Substitutions in an antibody Fv against a DUF4296 domain-containing protein

The target was a DUF4296 domain-containing protein from unclassified Bacteroidota, possibly a single domain of it.

Target sequence (residues written without a prefix): MKDKLKYIIFSILICCLFACSQNKDNLKKKQSPYILNRDSMINILVDIHLAEAYISYMQNKTANIKSTTKATYDSLLKRHNITIEILDSNLYYYASKPKELENMYQEVIMKITQK

Starting Fv (heavy chain H: and light chain L:, each numbered sequentially): VH: QVQLQESGPGLVKPSETLSLTCTVSGGSIRNSFLSWGWIRQPPGKGLEWIGSIYFTGSTNYNPSLKSRVTISVDTSKNQFSLKMNSMTAADTAVYYCARDFSLGSRLTGRIFLFYFDYWGQGTLVTVSS VL: QSALTQPPSVSGAPGQRVAISCTGSSANIGGGSAVHWYQQLPRTAPKLLIYGNDNRPSGVPDRFSGSQSGTSASLVITGLQPEDEADYFCQSLDRSLNAAVFGTGTKVTVL

Folding the sequences together gives this model.
């Protein structure tokens, strides 16, 4: 009984901490996400597709494709000096503009296949 | 031009597993900008996305069906396949394969844009005792 | 089981204008997810008609147009022709499900 009550109280305290954390997250959301310009986003999309091709090549050659995927994306994020949160925000932003994204993909394909 | 063709049995008994294959011709399934999907339509009713696969083997599934669906790809045959377990009469439908334009990330599993630009002819699957 | 809501049927005489609504939620259309439209002629597979709210693929006549506002989208057919008699489905991406979701479908009848 006493030990059960301790865990119930501890669970309530954890939920209160998560509520405070969510308030901070809501304050963070009021700040505009950093939106990359079109040319920067094209270069990132090129690197994403090259990274995905490398991961695909490695899929049958490694015991741990999850760590290979993470390492490859961490390197991409570092090269472009962005976080995963900035990348996700920009993918959402440009996905909301499908005609512009389609036009950007013409350049992405050209840069990947250019000879 | 790219063409998709479904193949498999038209009749499945209740509780059995449906197995369908889509053969892609006129283009390669090995395309990093596209994925390959399954959609179904019960007779006289609407469309339901089942799931999609990249040629790498990476999949996205409709959450309502995920527990009984497996999609696989065989790049050497230019094919992808659907298996659906525990079939019931409610699963009677025309099953389509399709080519998808999609924007997503293998790191997060999130999809940001998704639409179906080429469809197969469809194959009727009846689930009957 | 979120589906996008469409009227079950609309009708018009040849040459008239018809509009098909597609209503979603903040998890899909209202959250900024693009709306796509498919035409399904009798006994055929669906065919992409409009993508990205308002873009026509090559070969789709300009009498078909799409728009999006708030949680809703609309497909408009002007100059209705007998060959436009078909079922029309909208589709979007639901962010909370991480899934493609289709509309309930609208039968267009040409009188």
């Amino acid at each position: 009984m006493k030990d059960k009550l301790k865990y119930i109280i501890f669970s309530i305290l954890i939920c209160c901490l998560f509520a405070c954390s969510q308030n901070k997250d809501n304050l963070k959301k009021k700040q505009s996400p950093y939106i990359l310009n079109r040319d920067s986003m094209i270069n990132i999309l090129v690197d994403i597709h090259l990274a995905e091709a490398y991961i695909s090549y490695m899929q049958n050659k490694t015991a741990n494709i999850k760590s290979t995927t993470k390492a490859t994306y961490d390197s991409l994020l570092k090269r472009h000096n962005i976080t995963i949160e900035i990348l996700d925000s920009n993918l959402y932003y440009y996905a909301s503009k499908p005609k512009e994204l389609e036009n950007m993909y013409q350049e992405v394909i050209m840069k990947i296949t250019q000879k | 031009q790219v063409q998709l063709q479904e193949s498999g049995p038209g009749l499945v008994k209740p509780s059995e597993t449906l197995s369908l294959t889509c053969t892609v011709s006129g283009g390669s399934i090995r395309n990093s900008f596209l994925s390959w999907g399954w959609i179904r339509q019960p007779p006289g009713k609407g469309l339901e996305w089942i799931g999609s696969i990249y040629f790498t083997g990476s999949t996205n599934y409709n959450p309502s069906l995920k527990s009984r669906v497996t999609i696989s790809v065989d790049t050497s045959k230019n094919q992808f396949s659907l298996k659906m377990n525990s079939m019931t009469a409610a699963d009677t439908a025309v099953y389509y394969c399709a080519r998808d334009f999609s924007l997503g990330s293998r790191l997060t599993g999130r999809i940001f844009l998704f639409y179906f630009d080429y469809w197969g002819q469809g194959t009727l699957v009846t689930v009957s005792s | 089981q979120s589906a996008l809501t469409q009227p079950p049927s609309v009708s018009g005489a040849p040459g008239q204008r018809v509009a098909i609504s597609c209503t979603g939620s903040s998890a899909n259309i209202g959250g900024g997810s693009a709306v796509h439209w498919y035409q399904q002629l009798p006994r055929t597979a669906p065919k992409l008609l409009i993508y990205g709210n308002d873009n026509r693929p090559s070969g789709v006549p300009d009498r078909f147009s799409g728009s999006q506002s708030g949680t809703s989208a609309s497909l408009v057919i002007t100059g209705l022709q007998p060959e436009d008699e078909a079922d029309y489905f909208c589709q979007s991406l639901d962010r909370s499900l991480n899934a493609a979701v289709f509309g309930t479908g609208t039968k267009v009848t040409v009188l």

Every structure and every effect on binding described here came from computation, not from experiment.

In simulations of the complex, the H:S105T mutant bound far more favorably than the starting design. The serine, in CDR-H3, had only grazed Y73, whereas threonine nestled against both I48 and Y73. Threonine keeps the hydroxyl and adds a methyl group, which probably filled a small hydrophobic gap between these target side chains. This mutant became the parent, the design on which further substitutions were made.

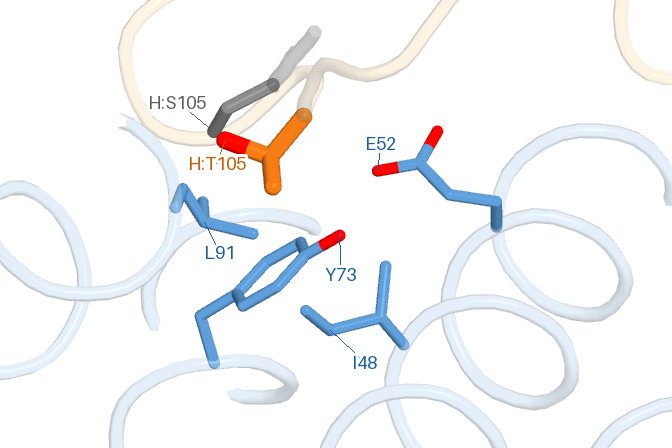
H:S105T with target I48, E52, Y73 and L91; in close-ups the old side chain is gray, the new one orange and the target's residues blue. These views use one predicted model apiece and draw its polar contacts as dashes; a bond that most other predictions lack is treated as absent in the text.

H:L103Y/L107A/F112W, all in CDR-H3, was likely a large setback. H:L103 had rested on L91, but tyrosine lay against the charged E52 instead. Alanine at H:107 kept Y73 and lost I84. Tryptophan at H:112 held on to L91 while trading D88 and Y92 for A95 and L101. H:T105 also lost Y73, although H:R106 and H:T108 each gained a contact. The new sizes may have spoiled a close hydrophobic fit, but no single substitution could be blamed. The parent was kept.

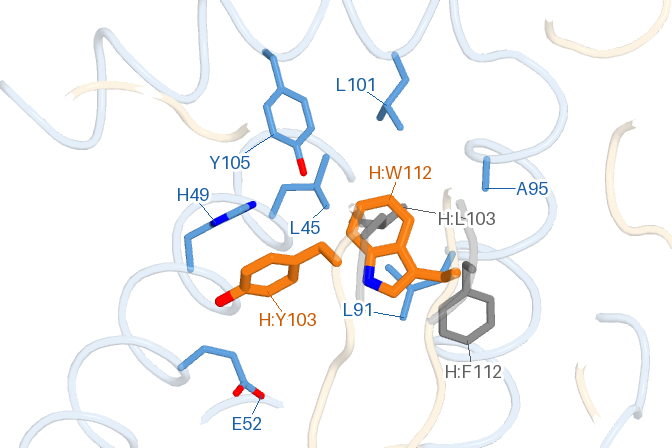
H:F112W and H:L103Y with target L45, H49, E52, L91, A95, L101 and Y105.

H:F112Y on its own had a roughly neutral influence on predicted binding. The ring still lay against D88, L91 and Y92, and the added hydroxyl formed a hydrogen bond to D88. The pose shifted, bringing H:R110 onto Y92 and L:A34 onto P98 while separating H:F101 from L101 and H:T105 from Y73. These gains and losses may have canceled out, and the substitution was not adopted at this point.

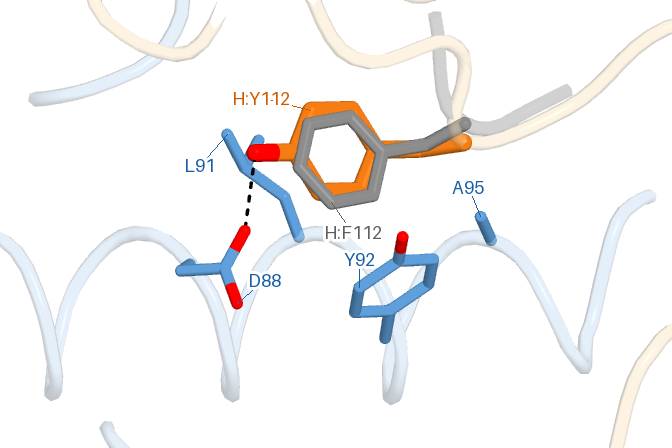
H:F112Y with target D88, L91, Y92 and A95.

The H:F101L/T108I/F112W mutant's modelled grip on the target was much looser than the parent's. In CDR-H3, the ring of H:F101 had touched target L101 and Y105, while the smaller leucine found no lasting partner. Isoleucine at H:108 added D88 to the existing I84 contact, and tryptophan at H:112 added A95. Losing the ring at H:101, setting a nonpolar group beside an aspartate and crowding H:112 were all plausible costs. The parent stood.

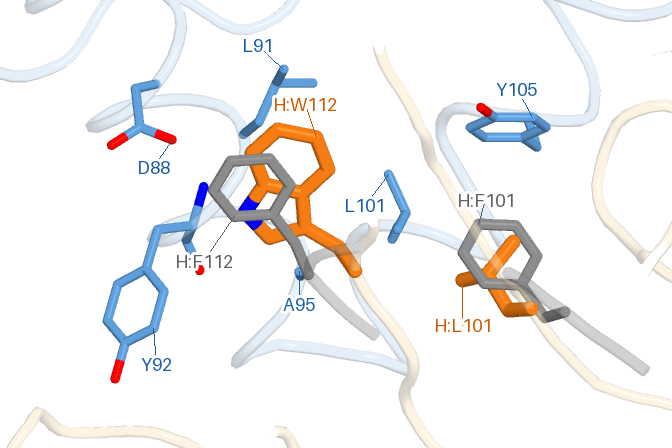
H:F112W and H:F101L with target D88, L91, Y92, A95, L101 and Y105.

The H:L103E mutant was computed to bind far less favorably than the parent. The leucine had sat against L91, and with glutamate the complex could not be modelled reliably, so no new contacts could be read. A carboxylate is costly to bury among nonpolar side chains, and this site probably needed a hydrophobic residue. The leucine was retained.

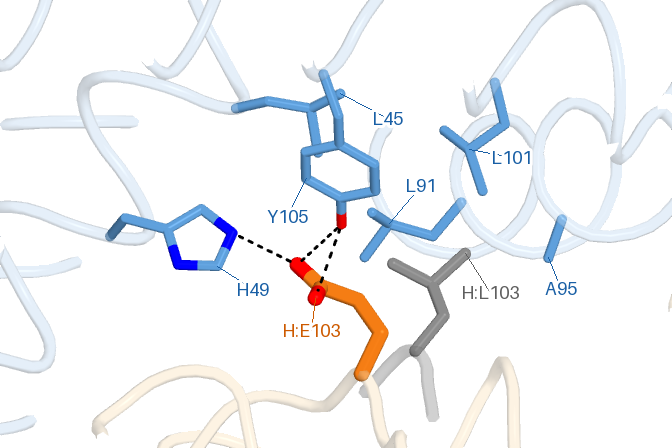
H:L103E with target L45, H49, L91, A95, L101 and Y105.

H:S58R/F112Y was likely an improvement. In CDR-H2, H:S58 had only brushed S56, whereas the long, positively charged arginine reached E52 and formed a salt bridge. H:Y112 again donated a hydrogen bond to D88, and H:F101 again lost L101. Since H:F112Y alone had been neutral in the same parent, the gain probably came from the arginine, though the two may have cooperated. Both substitutions passed into the new parent.

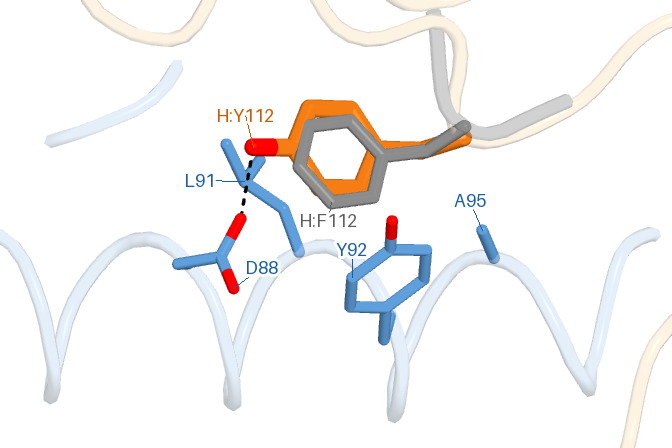
H:F112Y with target D88, L91, Y92 and A95.

H:R106E/L113K, within CDR-H3, strongly disfavored binding in the model. H:R106 had made a salt bridge and backbone hydrogen bonds with E52, a hydrogen bond with S56 and a contact with I55. Glutamate kept one backbone hydrogen bond but placed a negative charge next to E52. Lysine at H:113 stayed on P98 and gained a salt bridge to E102, while H:T56 lost its hydrogen bond to S56 and H:T105 left I48. Repulsion at E52 seemed the likeliest cause, although it was not isolated. Neither substitution was kept.

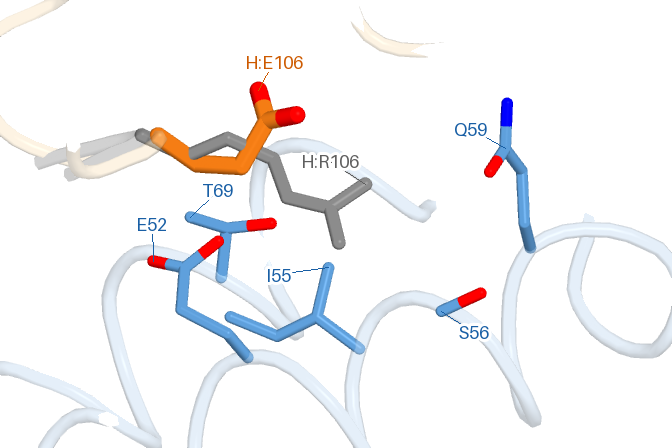
H:R106E with target E52, I55, S56, Q59 and T69.

With H:Y112K/L113K and L:G52A, the predicted grip was far looser than before. In the parent, H:Y112 had covered D88, L91 and Y92, H:L113 had leaned on P98, and L:G52 in CDR-L2 had just skimmed that proline. The mutant gave no trustworthy bound structure. Two adjacent lysines may have been poor replacements on this largely nonpolar surface, but the alanine could also have contributed. The parent was unchanged.

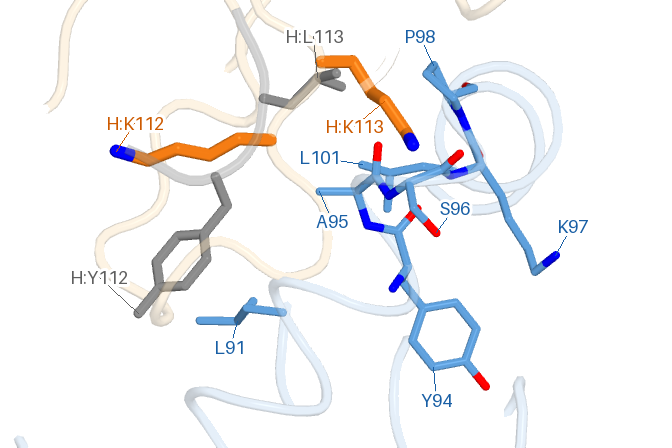
H:Y112K and H:L113K, with the mutant laid onto the parent's pose, beside target L91, Y94, A95, S96, K97, P98 and L101.

In simulations, the mutant combining H:Y112L/L113V with L:Y51N bound much less favorably than the parent. Leucine at H:112 touched L91 and A95 but gave up Y92 and the hydrogen bond to D88. Valine at H:113 met A95 instead of P98. At framework position L:51, asparagine stayed on P98 but lacked the tyrosine's hydrogen bond to E102. All three side chains were smaller, so together they probably lacked the reach to cover this region. None was carried forward.

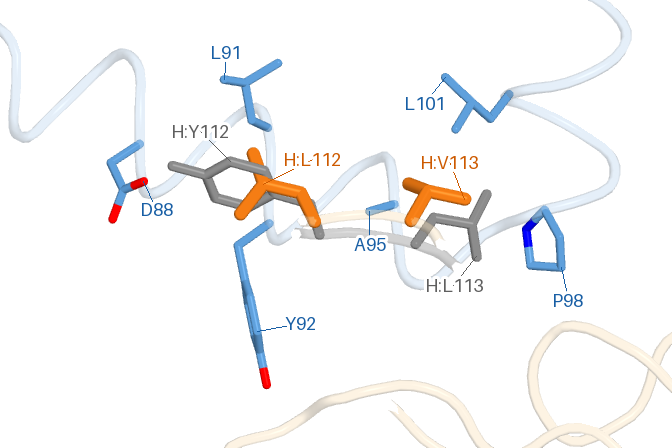
H:Y112L and H:L113V with target D88, L91, Y92, A95, P98 and L101.

H:R106A/L113S was likely a setback. Of the arginine's network, alanine preserved only a hydrogen bond from its backbone to E52, and serine at H:113 exchanged P98 for A95. H:S32 gained a hydrogen bond to H49, but H:F33 slipped off I109 and I112. The decline was smaller than with H:R106E/L113K, consistent with removing a charge costing less than reversing it, although the differences at H:113 clouded the comparison. The parent was retained.

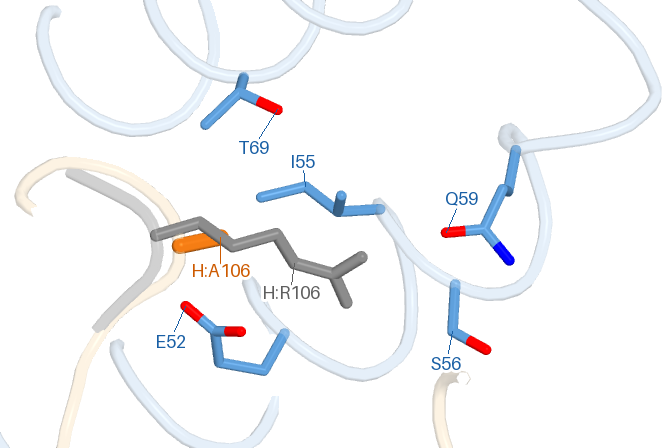
H:R106A with target E52, I55, S56, Q59 and T69.

H:F33W/Y115P together with L:R95G was predicted to disfavor binding heavily. In CDR-H1, H:F33 had spanned H49, Y105, I109 and I112, but the bulkier tryptophan reached only Y105 and I109, suggesting a poorer fit. Proline at H:115 in CDR-H3 lost a faint contact with P98, and glycine at L:95 in CDR-L3 lost Y92. The light chain also gave up its hydrogen bond to E102 and its contact with K99. The cost could not be apportioned among the three, and all were discarded.

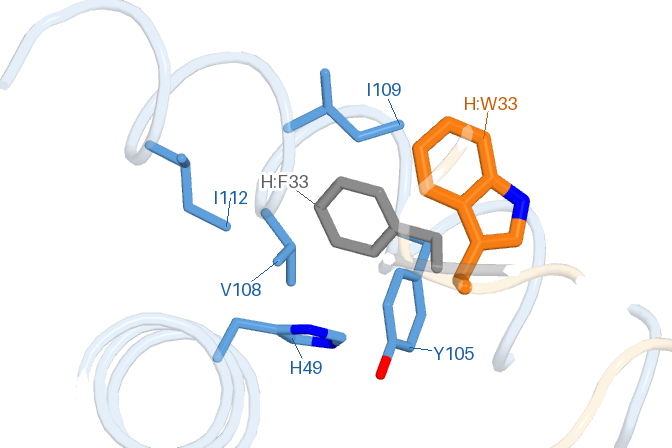
H:F33W with target H49, Y105, V108, I109 and I112.

The mutant carrying H:N60Y/G104S and L:A34V had a tighter computed grip than the parent. Neither H:60 in CDR-H2 nor H:104 in CDR-H3 touched the target consistently, before or after. In CDR-L1, valine at L:34 contacted S96, where alanine had contacted P98. Elsewhere, H:S32 gained a backbone hydrogen bond to H49, H:R58 settled against E52 and H:F101 recovered L101. The substituted residues' own contacts did not explain the gain, which may have come from better-seated loops. This mutant became the parent.

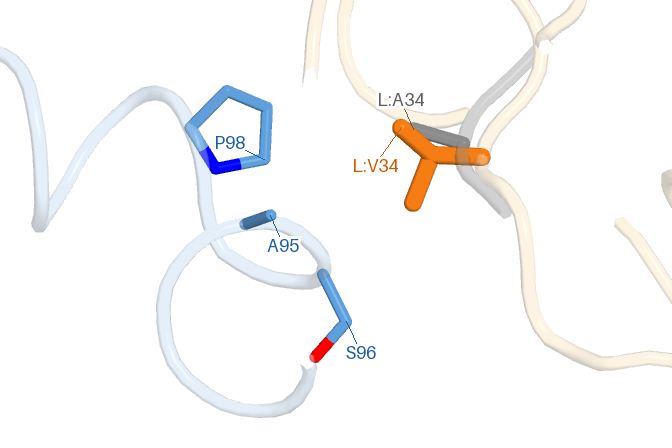
L:A34V with target A95, S96 and P98.

The mutant with H:Y112R and L:G31P bound far less favorably in simulations. Arginine formed a salt bridge to D88 and still touched Y92, but it left L91. Proline at L:31 in CDR-L1 added only a glancing contact with Y92. H:L103 lost L101 and H:S102 lost its backbone hydrogen bond to Y105, while H:T105 regained Y73. The salt bridge may not have made up for the ring on L91, or the proline may have strained its loop. The parent stayed in place.

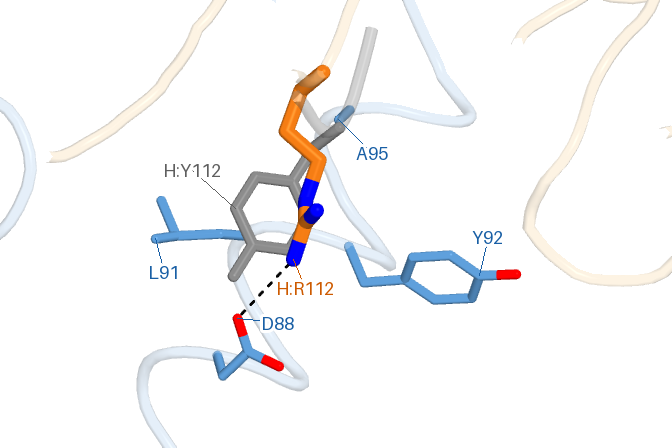
H:Y112R, with the parent laid onto the mutant's pose, beside target D88, L91, Y92 and A95.

H:R106G/Y112F was likely a step backward. Like alanine, glycine at H:106 kept only a backbone hydrogen bond to E52, losing the salt bridge and the contacts with I55 and S56. Phenylalanine kept the ring contacts at H:112 without the hydrogen bond to D88, and H:T108 lost I84. Because phenylalanine and tyrosine had been about equivalent earlier, the missing arginine was the more probable cause. The mutant was not kept.

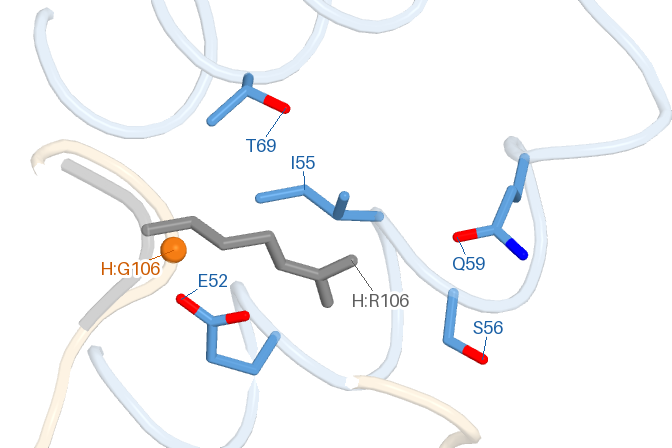
H:R106G with target E52, I55, S56, Q59 and T69.

The best design overall carried H:S58R/N60Y/G104S/S105T/F112Y and L:A34V. It was predicted to bind far better than the starting Fv, with a confidently modelled interface.

Final sequence: VH: QVQLQESGPGLVKPSETLSLTCTVSGGSIRNSFLSWGWIRQPPGKGLEWIGSIYFTGRTYYNPSLKSRVTISVDTSKNQFSLKMNSMTAADTAVYYCARDFSLSTRLTGRIYLFYFDYWGQGTLVTVSS VL: QSALTQPPSVSGAPGQRVAISCTGSSANIGGGSVVHWYQQLPRTAPKLLIYGNDNRPSGVPDRFSGSQSGTSASLVITGLQPEDEADYFCQSLDRSLNAAVFGTGTKVTVL

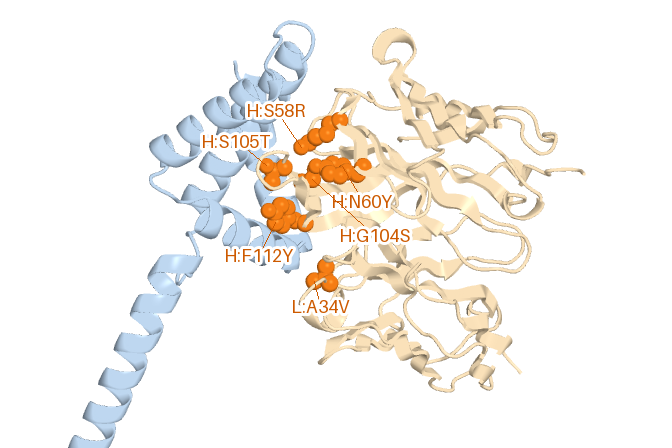
The whole final complex, with the target pale blue, the binder pale orange and the side chains that differ from the start as orange spheres.

Taken together, the predictions favored a binder that laid well-fitted hydrophobic side chains across the target's helices, mainly from CDR-H3, and offered positive charge to nearby acidic residues. Single substitutions gave the clearest evidence: threonine over serine at H:105, near I48 and Y73, and leucine over glutamate at H:103, against L91. Combined substitutions pointed to arginines at H:58 and H:106 for E52, and to phenylalanine or tyrosine at H:112 over D88, L91 and Y92. The favored design also kept phenylalanines at H:33 and H:101 around Y105, leucines at H:107 on Y73 and I84 and at H:113 on P98, H:R110 paired with D88, and L:Y51 hydrogen-bonded to E102.

The predictions argued against negative charge at H:103 or H:106. Less certainly, since these changes came in groups, they disfavored tryptophan at H:33 or H:112, charged or aliphatic replacements for the ring at H:112, and smaller side chains at H:101, H:106, H:107, H:113 or L:51. A new hydrogen bond or salt bridge did not by itself ensure better predicted binding when other contacts were lost along with it.